# A nanobody against an FHA domain-containing protein

The surface covered by the nanobody comprised several beta strands and adjoining loops of an FHA domain-containing protein from an unclassified Nitrospirota bacterium. Binding was never measured; every structure and outcome here came from computational prediction.

Target sequence: MKRTNKPEDETRIGGPAAPEQKIPSRLQASLVILEGKVPGMEYALTKTYTVIGRDKSADIMPTDSRISRRHAVIVYLDDSYILKDLDSTNGTVMNGAFIKQANLRHGDKFRIGETTFQFVVQENPRNTTYEIE

Starting binder: QVQLQESGGGVVGPGGSLRLACAFSGRISSRAVIAWFRQTPGEERDFVAAINLRRGIISYGDFVEGRFTITRDNAKNTVNLQMNFLKPEDTADYYCAAIWVTPSGGEETYWGQGTQVTVSS

This is the structural model for those sequences.
């Protein structure tokens, strides 16, 4: 019964036999700017790998000239979000210290350049929707 | 299209109060920020206050120092800025903006036409 098999994703992440690391639909994760040019800006984290940087190839491009072209990445792996610095010029700061890598939990804050983000995640969020049409 | 209309500006004495309103309509992202900025002639726009529509997170510029309160009226698609204890340095054109992230990860910004606030003795 080939139709009962959903199409397998034809792209795979990593080497042989690595499972696809998709974010479960039950999770709604975002970065919210707490300090920066436009506080309150929200960037949805919908990809397994999300690059933050000034370059147009980045997935999140905050308005901040002190952020490197490819500054940091957020990786979803094993039910966790991991923040990694990509050898940025000005570094990534979390809890007052420069980090190379850190786990992100709901409410955690980190700074790149002059922009402070808060990581927020909800599981099975209540529907409060604003669609203005 | 996206439309933003400010109202409520005017002239008050020092220590007075004004309430600005920003009515917004059109196709605005559910993750948009509705923000107030102000501008004096010859200067760049300064951030005043913002509310994230999806989460209700509120932020203020440092100069606000607790004097302003941003609130949202979901029934009217309006964001209000209550300004108390106004000072002459608060004199400016106040602009409402709707700002959100594009699919490419950048920003999209729509501005209103502005409303003048003048604080004079």
């Amino acid at each position: 019964m080939k139709r009962t098999n959903k199409p397998e994703d034809e792209t795979r992440i990593g080497g042989p036999a690595a499972p696809e690391q998709k974010i479960p639909s039950r999770l709604q994760a975002s970065l919210v700017i707490l300090e920066g040019k436009v506080p309150g800006m929200e960037y949805a984290l919908t990809k397994t790998y999300t690059v933050i940087g000034r370059d147009k190839s980045a997935d999140i491009m905050p308005t901040d000239s002190r952020i490197s072209r490819r500054h940091a990445v957020i990786v979803y792996l094993d039910d966790s979000y991991i923040l990694k610095d990509l050898d940025s010029t000005n570094g990534t700061v979390m809890n007052g210290a420069f980090i190379k890598q850190a786990n992100l939990r709901h409410g955690d804050k980190f700074r790149i350049g002059e922009t402070t983000f808060q990581f927020v995640v909800q599981e099975n969020p209540r529907n409060t929707t604003y669609e203005i049409e | 299209q996206v439309q933003l209309q400010e109202s409520g500006g005017g002239v008050v004495g020092p220590g007075g109060s004004l309430r600005l309103a920003c009515a917004f309509s059109g196709r605005i992202s559910s993750r948009a920020v509705i923000a107030w900025f102000r501008q004096t002639p010859g200067e760049e726009r300064d951030f005043v206050a913002a509310i994230n529509l999806r989460r209700g997170i509120i932020s203020y510029g440092d100069f606000v120092e607790g004097r302003f309160t941003i609130t949202r009226d979901n029934a009217k698609n309006t964001v209000n800025l209550q300004m108390n204890f106004l000072k002459p340095e608060d004199t400016a054109d106040y602009y409402c903006a709707a700002i959100w992230v594009t699919p490419s990860g950048g920003e999209e910004t729509y501005w209103g036409q502005g409303t003048q606030v003048t604080v004079s003795s």

Residues were numbered sequentially along each chain, without an antibody numbering scheme. Each mutant edited the binder and was compared with the working design, the best one up to that point.

## The CDR1 and CDR2 contacts

The first mutant, p.Ile28Val/p.Val33Thr, altered CDR1, where Ile28 grazed target Tyr130 and Ile132, and Val33 packed against target Gly40 and Met41. The pair pushed predicted binding downward. No reliable pose emerged. Threonine's hydroxyl may have suited the nonpolar contact poorly, but neither edit was tested alone.

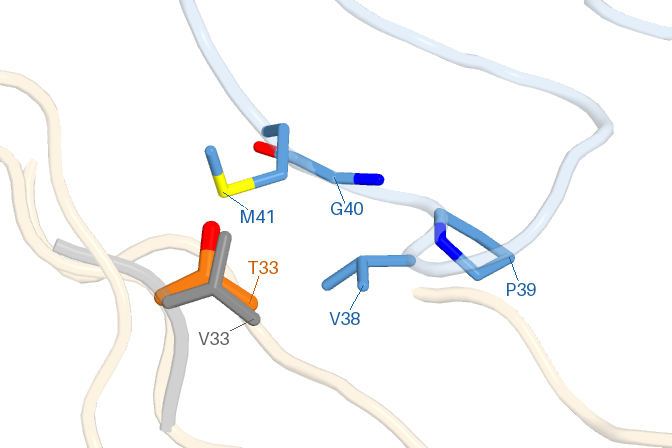
The p.Val33Thr edit, overlaid on the earlier pose near target Gly40 and Met41, with the old side chain gray, the new one orange and target residues blue. Dashes in these pictures mark polar contacts in a single prediction; the description keeps to bonds found in a majority of the models.

In CDR2, p.Asn52Ile/p.Arg54Val replaced two polar residues. Asn52 hydrogen-bonded to target Glu42 and the Gly40 backbone, while Arg54 bonded to target Gln28 and formed a salt bridge with Glu42. Relative to the working design, the modelled association weakened greatly. The binder's placement became uncertain, plausibly because hydrocarbon side chains could supply none of these bonds.

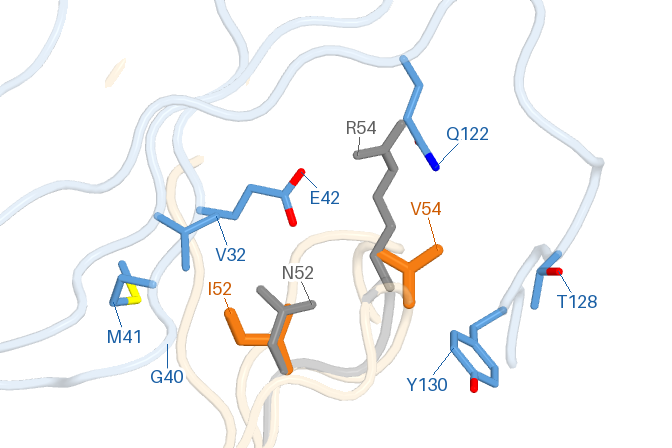
The p.Asn52Ile/p.Arg54Val edits, overlaid on the earlier pose near target Gly40 and Glu42.

## The edges of CDR1 and CDR3

The p.Gly26Asp/p.Gly106Leu mutant added side chains where CDR1 brushed target Ile132 and CDR3 brushed target Met61. It was expected to weaken binding. Without a dependable pose, the cause stayed open, although losing glycine can restrict a loop's shape.

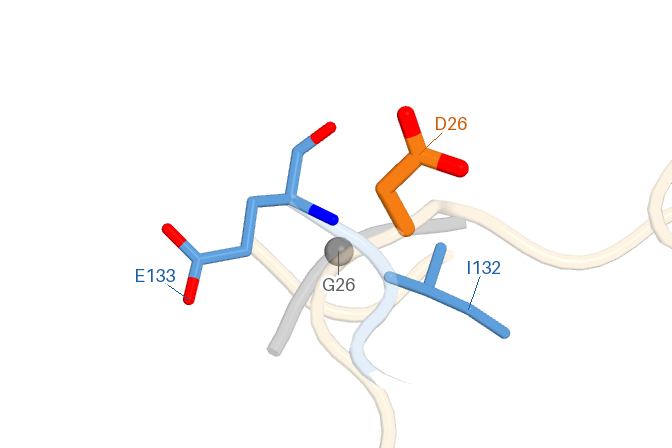
The p.Gly26Asp edit, overlaid on the earlier pose near target Ile132 and Glu133.

Next, p.Gly106Pro changed only the glycine beside target Met61. With it, the binder was predicted to bind less avidly. Again no pose was trustworthy. Proline's rigid ring may have disturbed the neighboring backbone hydrogen bond between binder Gly105 and target Met61.

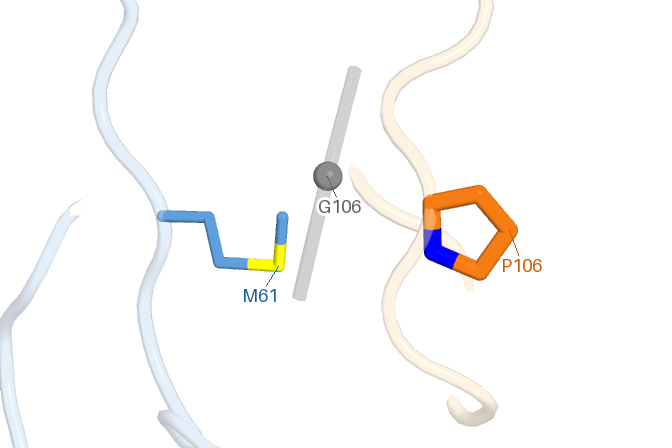
The p.Gly106Pro edit, overlaid on the earlier pose near target Met61.

In CDR1, p.Arg31Lys exchanged an arginine that packed and formed a salt bridge with target Glu42. This edit was expected to leave affinity essentially intact. Lysine only skimmed target Glu42 and Ala44, suggesting that this particular bridge was dispensable, at least with the positive charge retained.

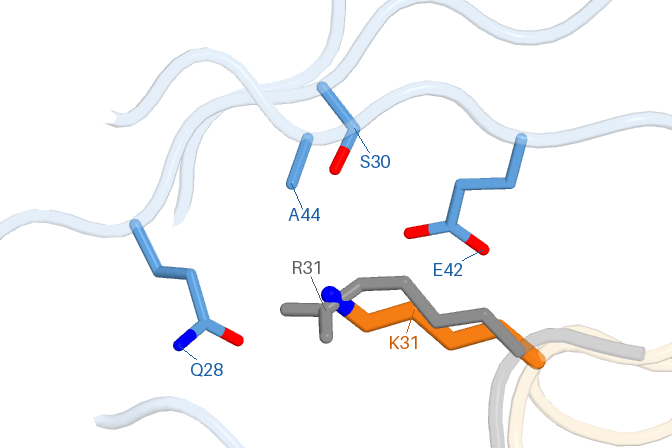
The p.Arg31Lys edit near target Glu42 and Ala44.

The p.Ser104Asp/p.Gly106Ser mutant changed CDR3, where Ser104 lightly touched target Ala58, Asp59 and Met61, and Gly106 grazed Met61. Taken together, the edits appeared to disfavor predicted binding. The model could not place the binder confidently. Aspartate might have repelled target Asp59, but every mutant replacing Gly106 had fared worse, hinting that the loop needed glycine's flexibility.

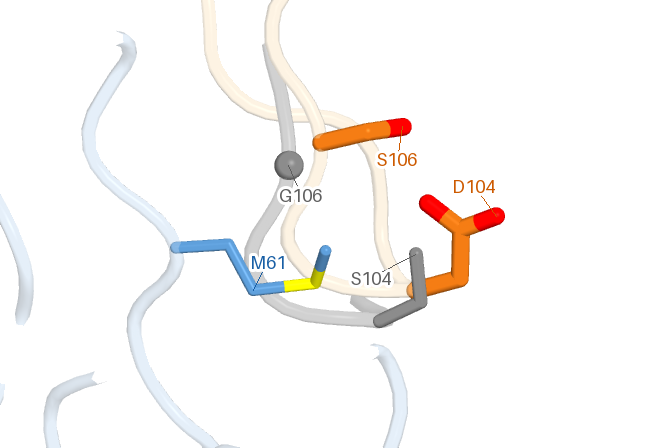
The p.Ser104Asp/p.Gly106Ser edits near target Met61.

## The target's Val38 to Tyr43 stretch

The CDR3 edit p.Ile99Tyr replaced a residue that packed against target Val38 and Met41. It pushed computed binding sharply upward and entered the working design. Tyrosine kept both contacts, added packing on target Pro39 and hydrogen-bonded to that residue's backbone. Elsewhere, binder Arg55 gained a bond to target Ser30, while binder Ser59 loosened from Pro39. A broad ring with a polar tip probably suited this nonpolar patch and its accessible backbone.

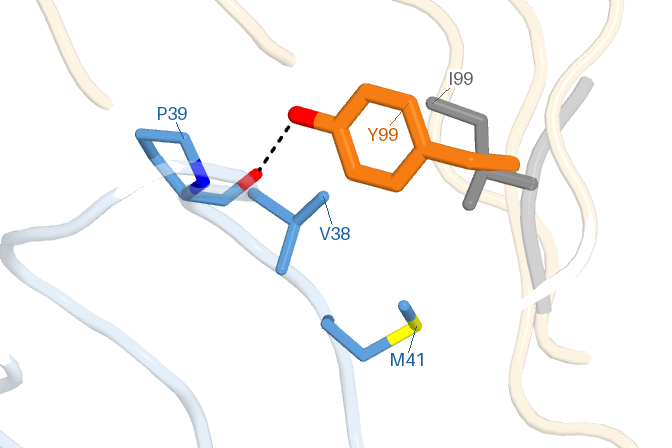
The p.Ile99Tyr edit near target Val38, Pro39 and Met41.

In CDR1, p.Val33Trp enlarged the side chain resting on target Gly40. Relative to the working design, the predicted association became much weaker. No credible pose remained, perhaps because valine sat close to the target backbone, leaving no room for an indole ring.

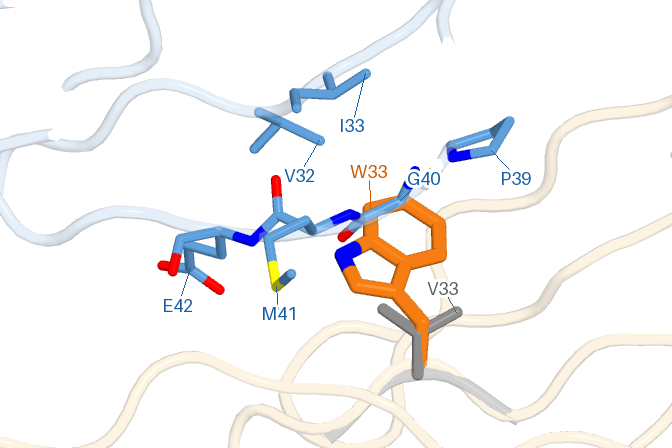
The p.Val33Trp edit, overlaid on the earlier pose near target Pro39, Gly40 and Met41.

The p.Ile57Leu/p.Val101Ala mutant changed Ile57 in CDR2, packed on target Val32, and Val101 in CDR3, packed on target Met41 and Tyr43. The pair was expected to improve binding, and both edits were carried forward. Leu57 only brushed target Val32 and Leu34, Ala101 retained just Tyr43, and binder Asn52 lost its bond to target Glu42. These sparser contacts did not explain the gain, and neither edit could be credited individually.

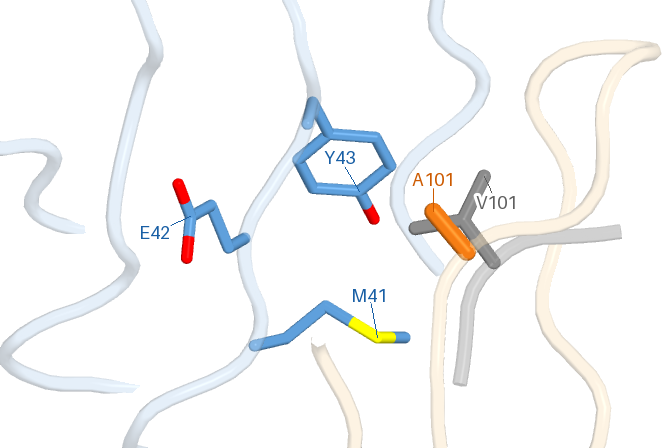
The p.Val101Ala edit near target Met41 and Tyr43.

In CDR2, p.Ala50Phe replaced an alanine that scarcely reached target Pro39. With it, the modelled binder bound about as before, and the edit was not kept. The ring packed on target Pro39 and Gly40, so there was apparently room, but extra contact brought no evident benefit.

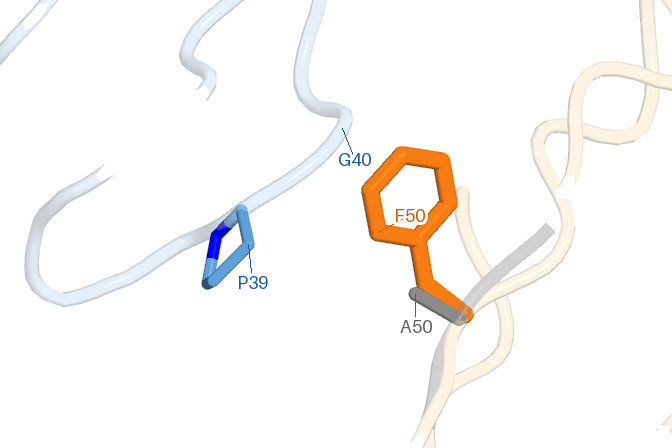
The p.Ala50Phe edit near target Pro39 and Gly40.

## CDR2 and the neighboring CDR3 contact

The p.Arg55Lys/p.Leu57Ile mutant altered Arg55, which packed on target Glu42 and Val120 and formed a salt bridge with Glu42, and Leu57, which grazed target Val32 and Leu34. These edits were expected to lower affinity. Lys55 kept the bridge but lost Val120, Ile57 brushed only Val32, and the pose shifted. Binder Arg31 and Arg54 lost their bridges to Glu42, and binder Asn52 traded its bond to target Gly40 for one to Glu42. That rearrangement may have caused the decline.

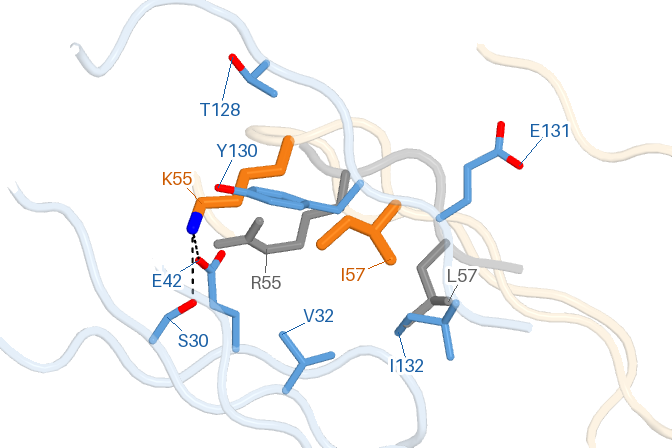
The p.Arg55Lys/p.Leu57Ile edits near target Ser30, Val32 and Glu42.

Farther along CDR2, p.Ser59Asp changed a serine lightly touching target Pro39. Taken on its own, it appeared in the model to disfavor binding. Aspartate grazed target Leu34 and Pro39, nonpolar neighbors that probably offered no compensation for partly shielding a charge from water.

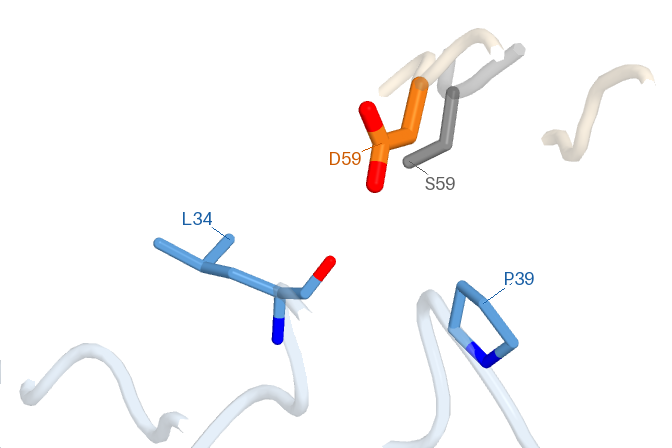
The p.Ser59Asp edit near target Leu34 and Pro39.

In CDR3, p.Tyr99Leu replaced the ring that packed on target Val38 and Met41 and bonded to the Pro39 backbone. It pushed predicted binding downward. Leucine held only Val38, although binder Asn52 regained its bond to target Glu42 and binder Ser59 its packing on Pro39. Like isoleucine, leucine seemed to lack tyrosine's reach and hydroxyl.

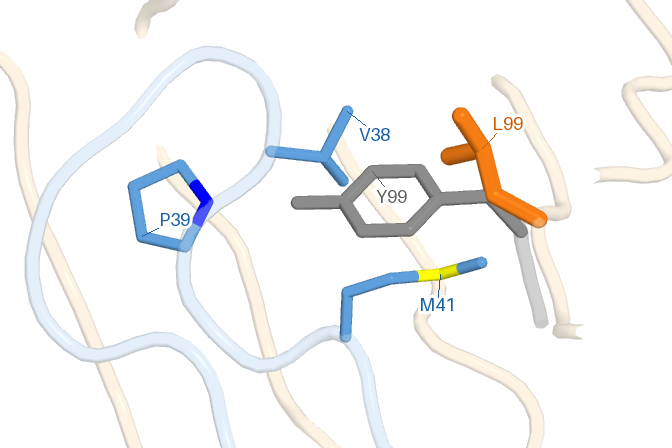
The p.Tyr99Leu edit near target Val38, Pro39 and Met41.

The CDR2 edit p.Asn52Glu replaced the amide bonded to the target Gly40 backbone. Relative to the working design, it weakened the computed association. The bond vanished, the new carboxylate lay close to target Glu42, and binder Arg55 stopped packing there. Charge repulsion probably compounded the loss of a hydrogen-bond donor.

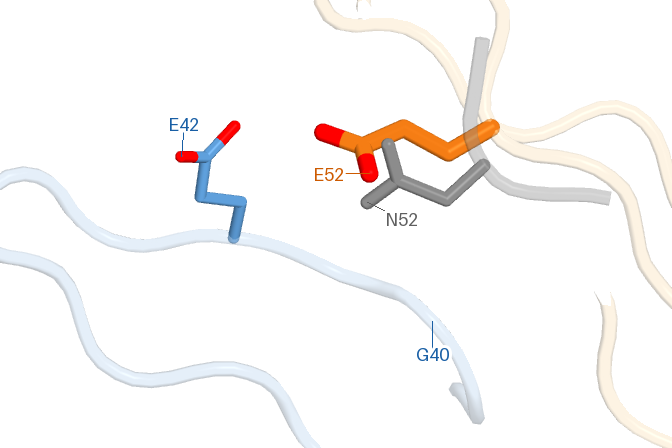
The p.Asn52Glu edit near target Gly40 and Glu42.

Nearby, p.Arg55Leu removed the arginine that packed on target Val120 and Glu42 and formed a salt bridge with the latter. It was expected to improve binding and joined the working design. Leucine still packed on Glu42. Binder Asn52 and Arg54 gained bonds to target Glu42 and Gln28, respectively, and binder Arg31 packed on target Ala44, while binder Glu107 lost its bond to target Thr63. With other arginines already around Glu42, a smaller, neutral residue may have let its neighbors settle better.

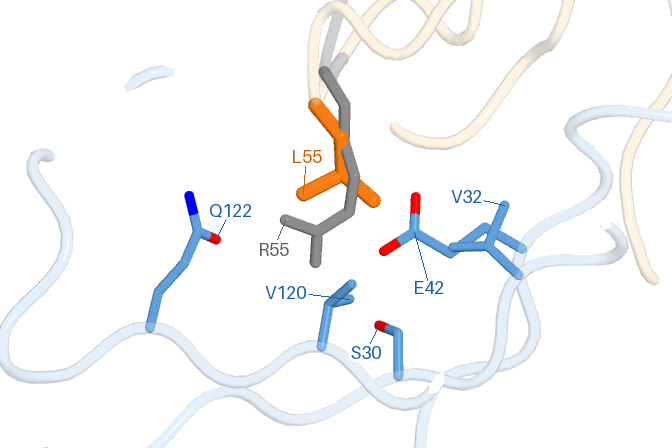
The p.Arg55Leu edit near target Val32, Glu42 and Val120.

## The rim of the interface

In CDR1, p.Gly26Pro changed a glycine that by then had no steady target contact. With it, the binder was predicted to bind much as before, and glycine was retained. Proline also made no lasting contact, which probably explained the tolerance, though binder Arg54 lost a bond to target Ser30.

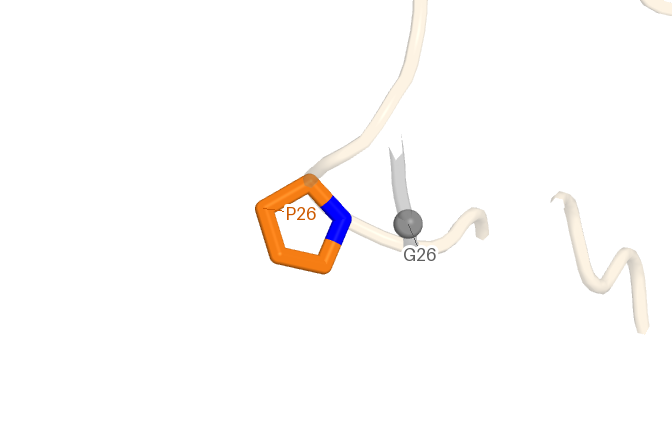
The p.Gly26Pro edit, with the old binder overlaid on the new pose and no target residue close enough to draw.

At the same disengaged position, p.Gly26Leu introduced a branched side chain. It was expected to leave affinity roughly intact and was not adopted. Leucine found no stable partner, and binder Arg31 lost its packing on target Ala44. Position 26 seemed to lie outside the useful interface.

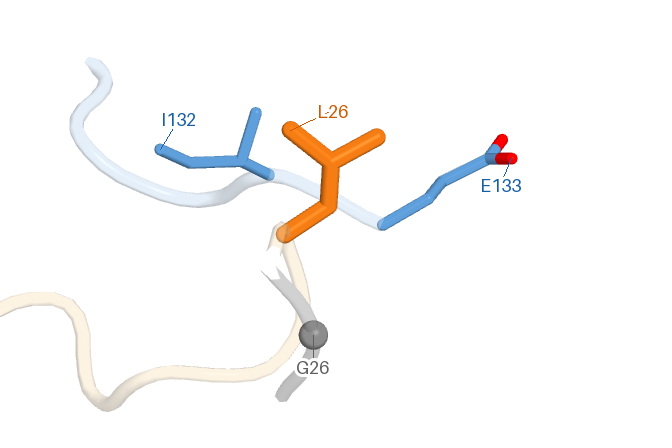
The p.Gly26Leu edit near target Ile132 and Glu133.

In CDR3, p.Gly105Asn replaced the glycine whose backbone hydrogen-bonded to that of target Met61. Taken on its own, the edit appeared to disfavor modelled binding. Asparagine bonded to the target Ala58 backbone and packed on Asp59 and Met61, but the original bond disappeared. Close backbone pairing was apparently worth more than these additions.

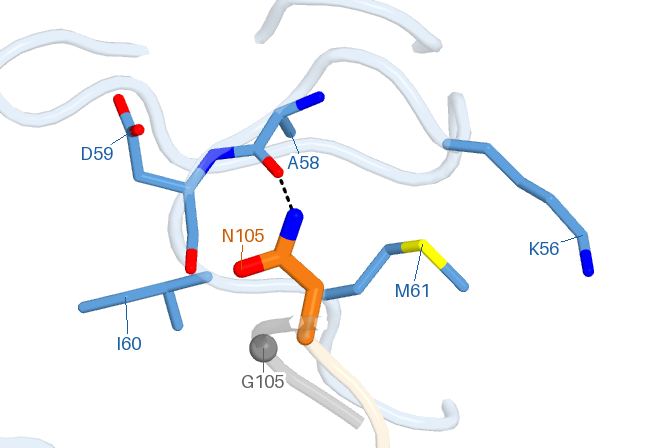
The p.Gly105Asn edit near target Ala58, Asp59 and Met61.

## The whole interface

The best design carried p.Arg55Leu/p.Ile57Leu/p.Ile99Tyr/p.Val101Ala. It had a confidently modelled interface and was predicted to bind far better than the starting binder.

Final binder: QVQLQESGGGVVGPGGSLRLACAFSGRISSRAVIAWFRQTPGEERDFVAAINLRLGLISYGDFVEGRFTITRDNAKNTVNLQMNFLKPEDTADYYCAAYWATPSGGEETYWGQGTQVTVSS

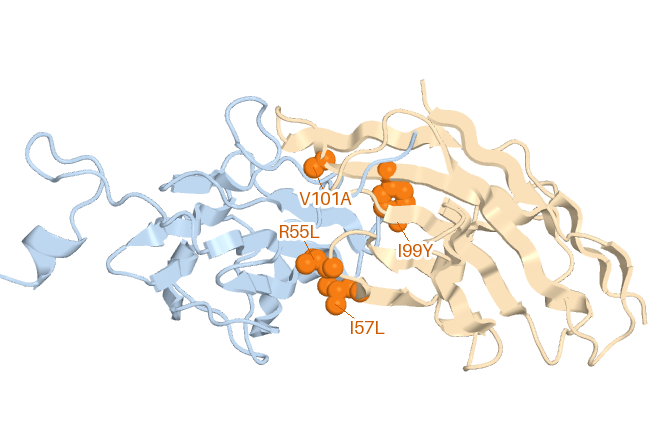
The final complex, with the target pale blue, the binder pale orange and side chains differing from the start as orange spheres.

The predictions favored tyrosine at binder position 99, covering target Val38, Pro39 and Met41 and bonding to the backbone, with compact Val33 against target Gly40. Around target Glu42, they favored polar Asn52 and Arg54, a nonpolar leucine at 55, and either arginine or lysine at 31. Binder Leu57 and Ala101, near target Val32 and Tyr43, were favored as a pair, and glycines at 105 and 106 suited the approach to target Met61.

Extra bulk at binder positions 26 and 50 offered no predicted gain. The changes to avoid, according to the predictions, were a large ring at 33, acidic residues at 52 or 59, joint hydrophobic replacement of 52 and 54, and loss of either of those CDR3 glycines.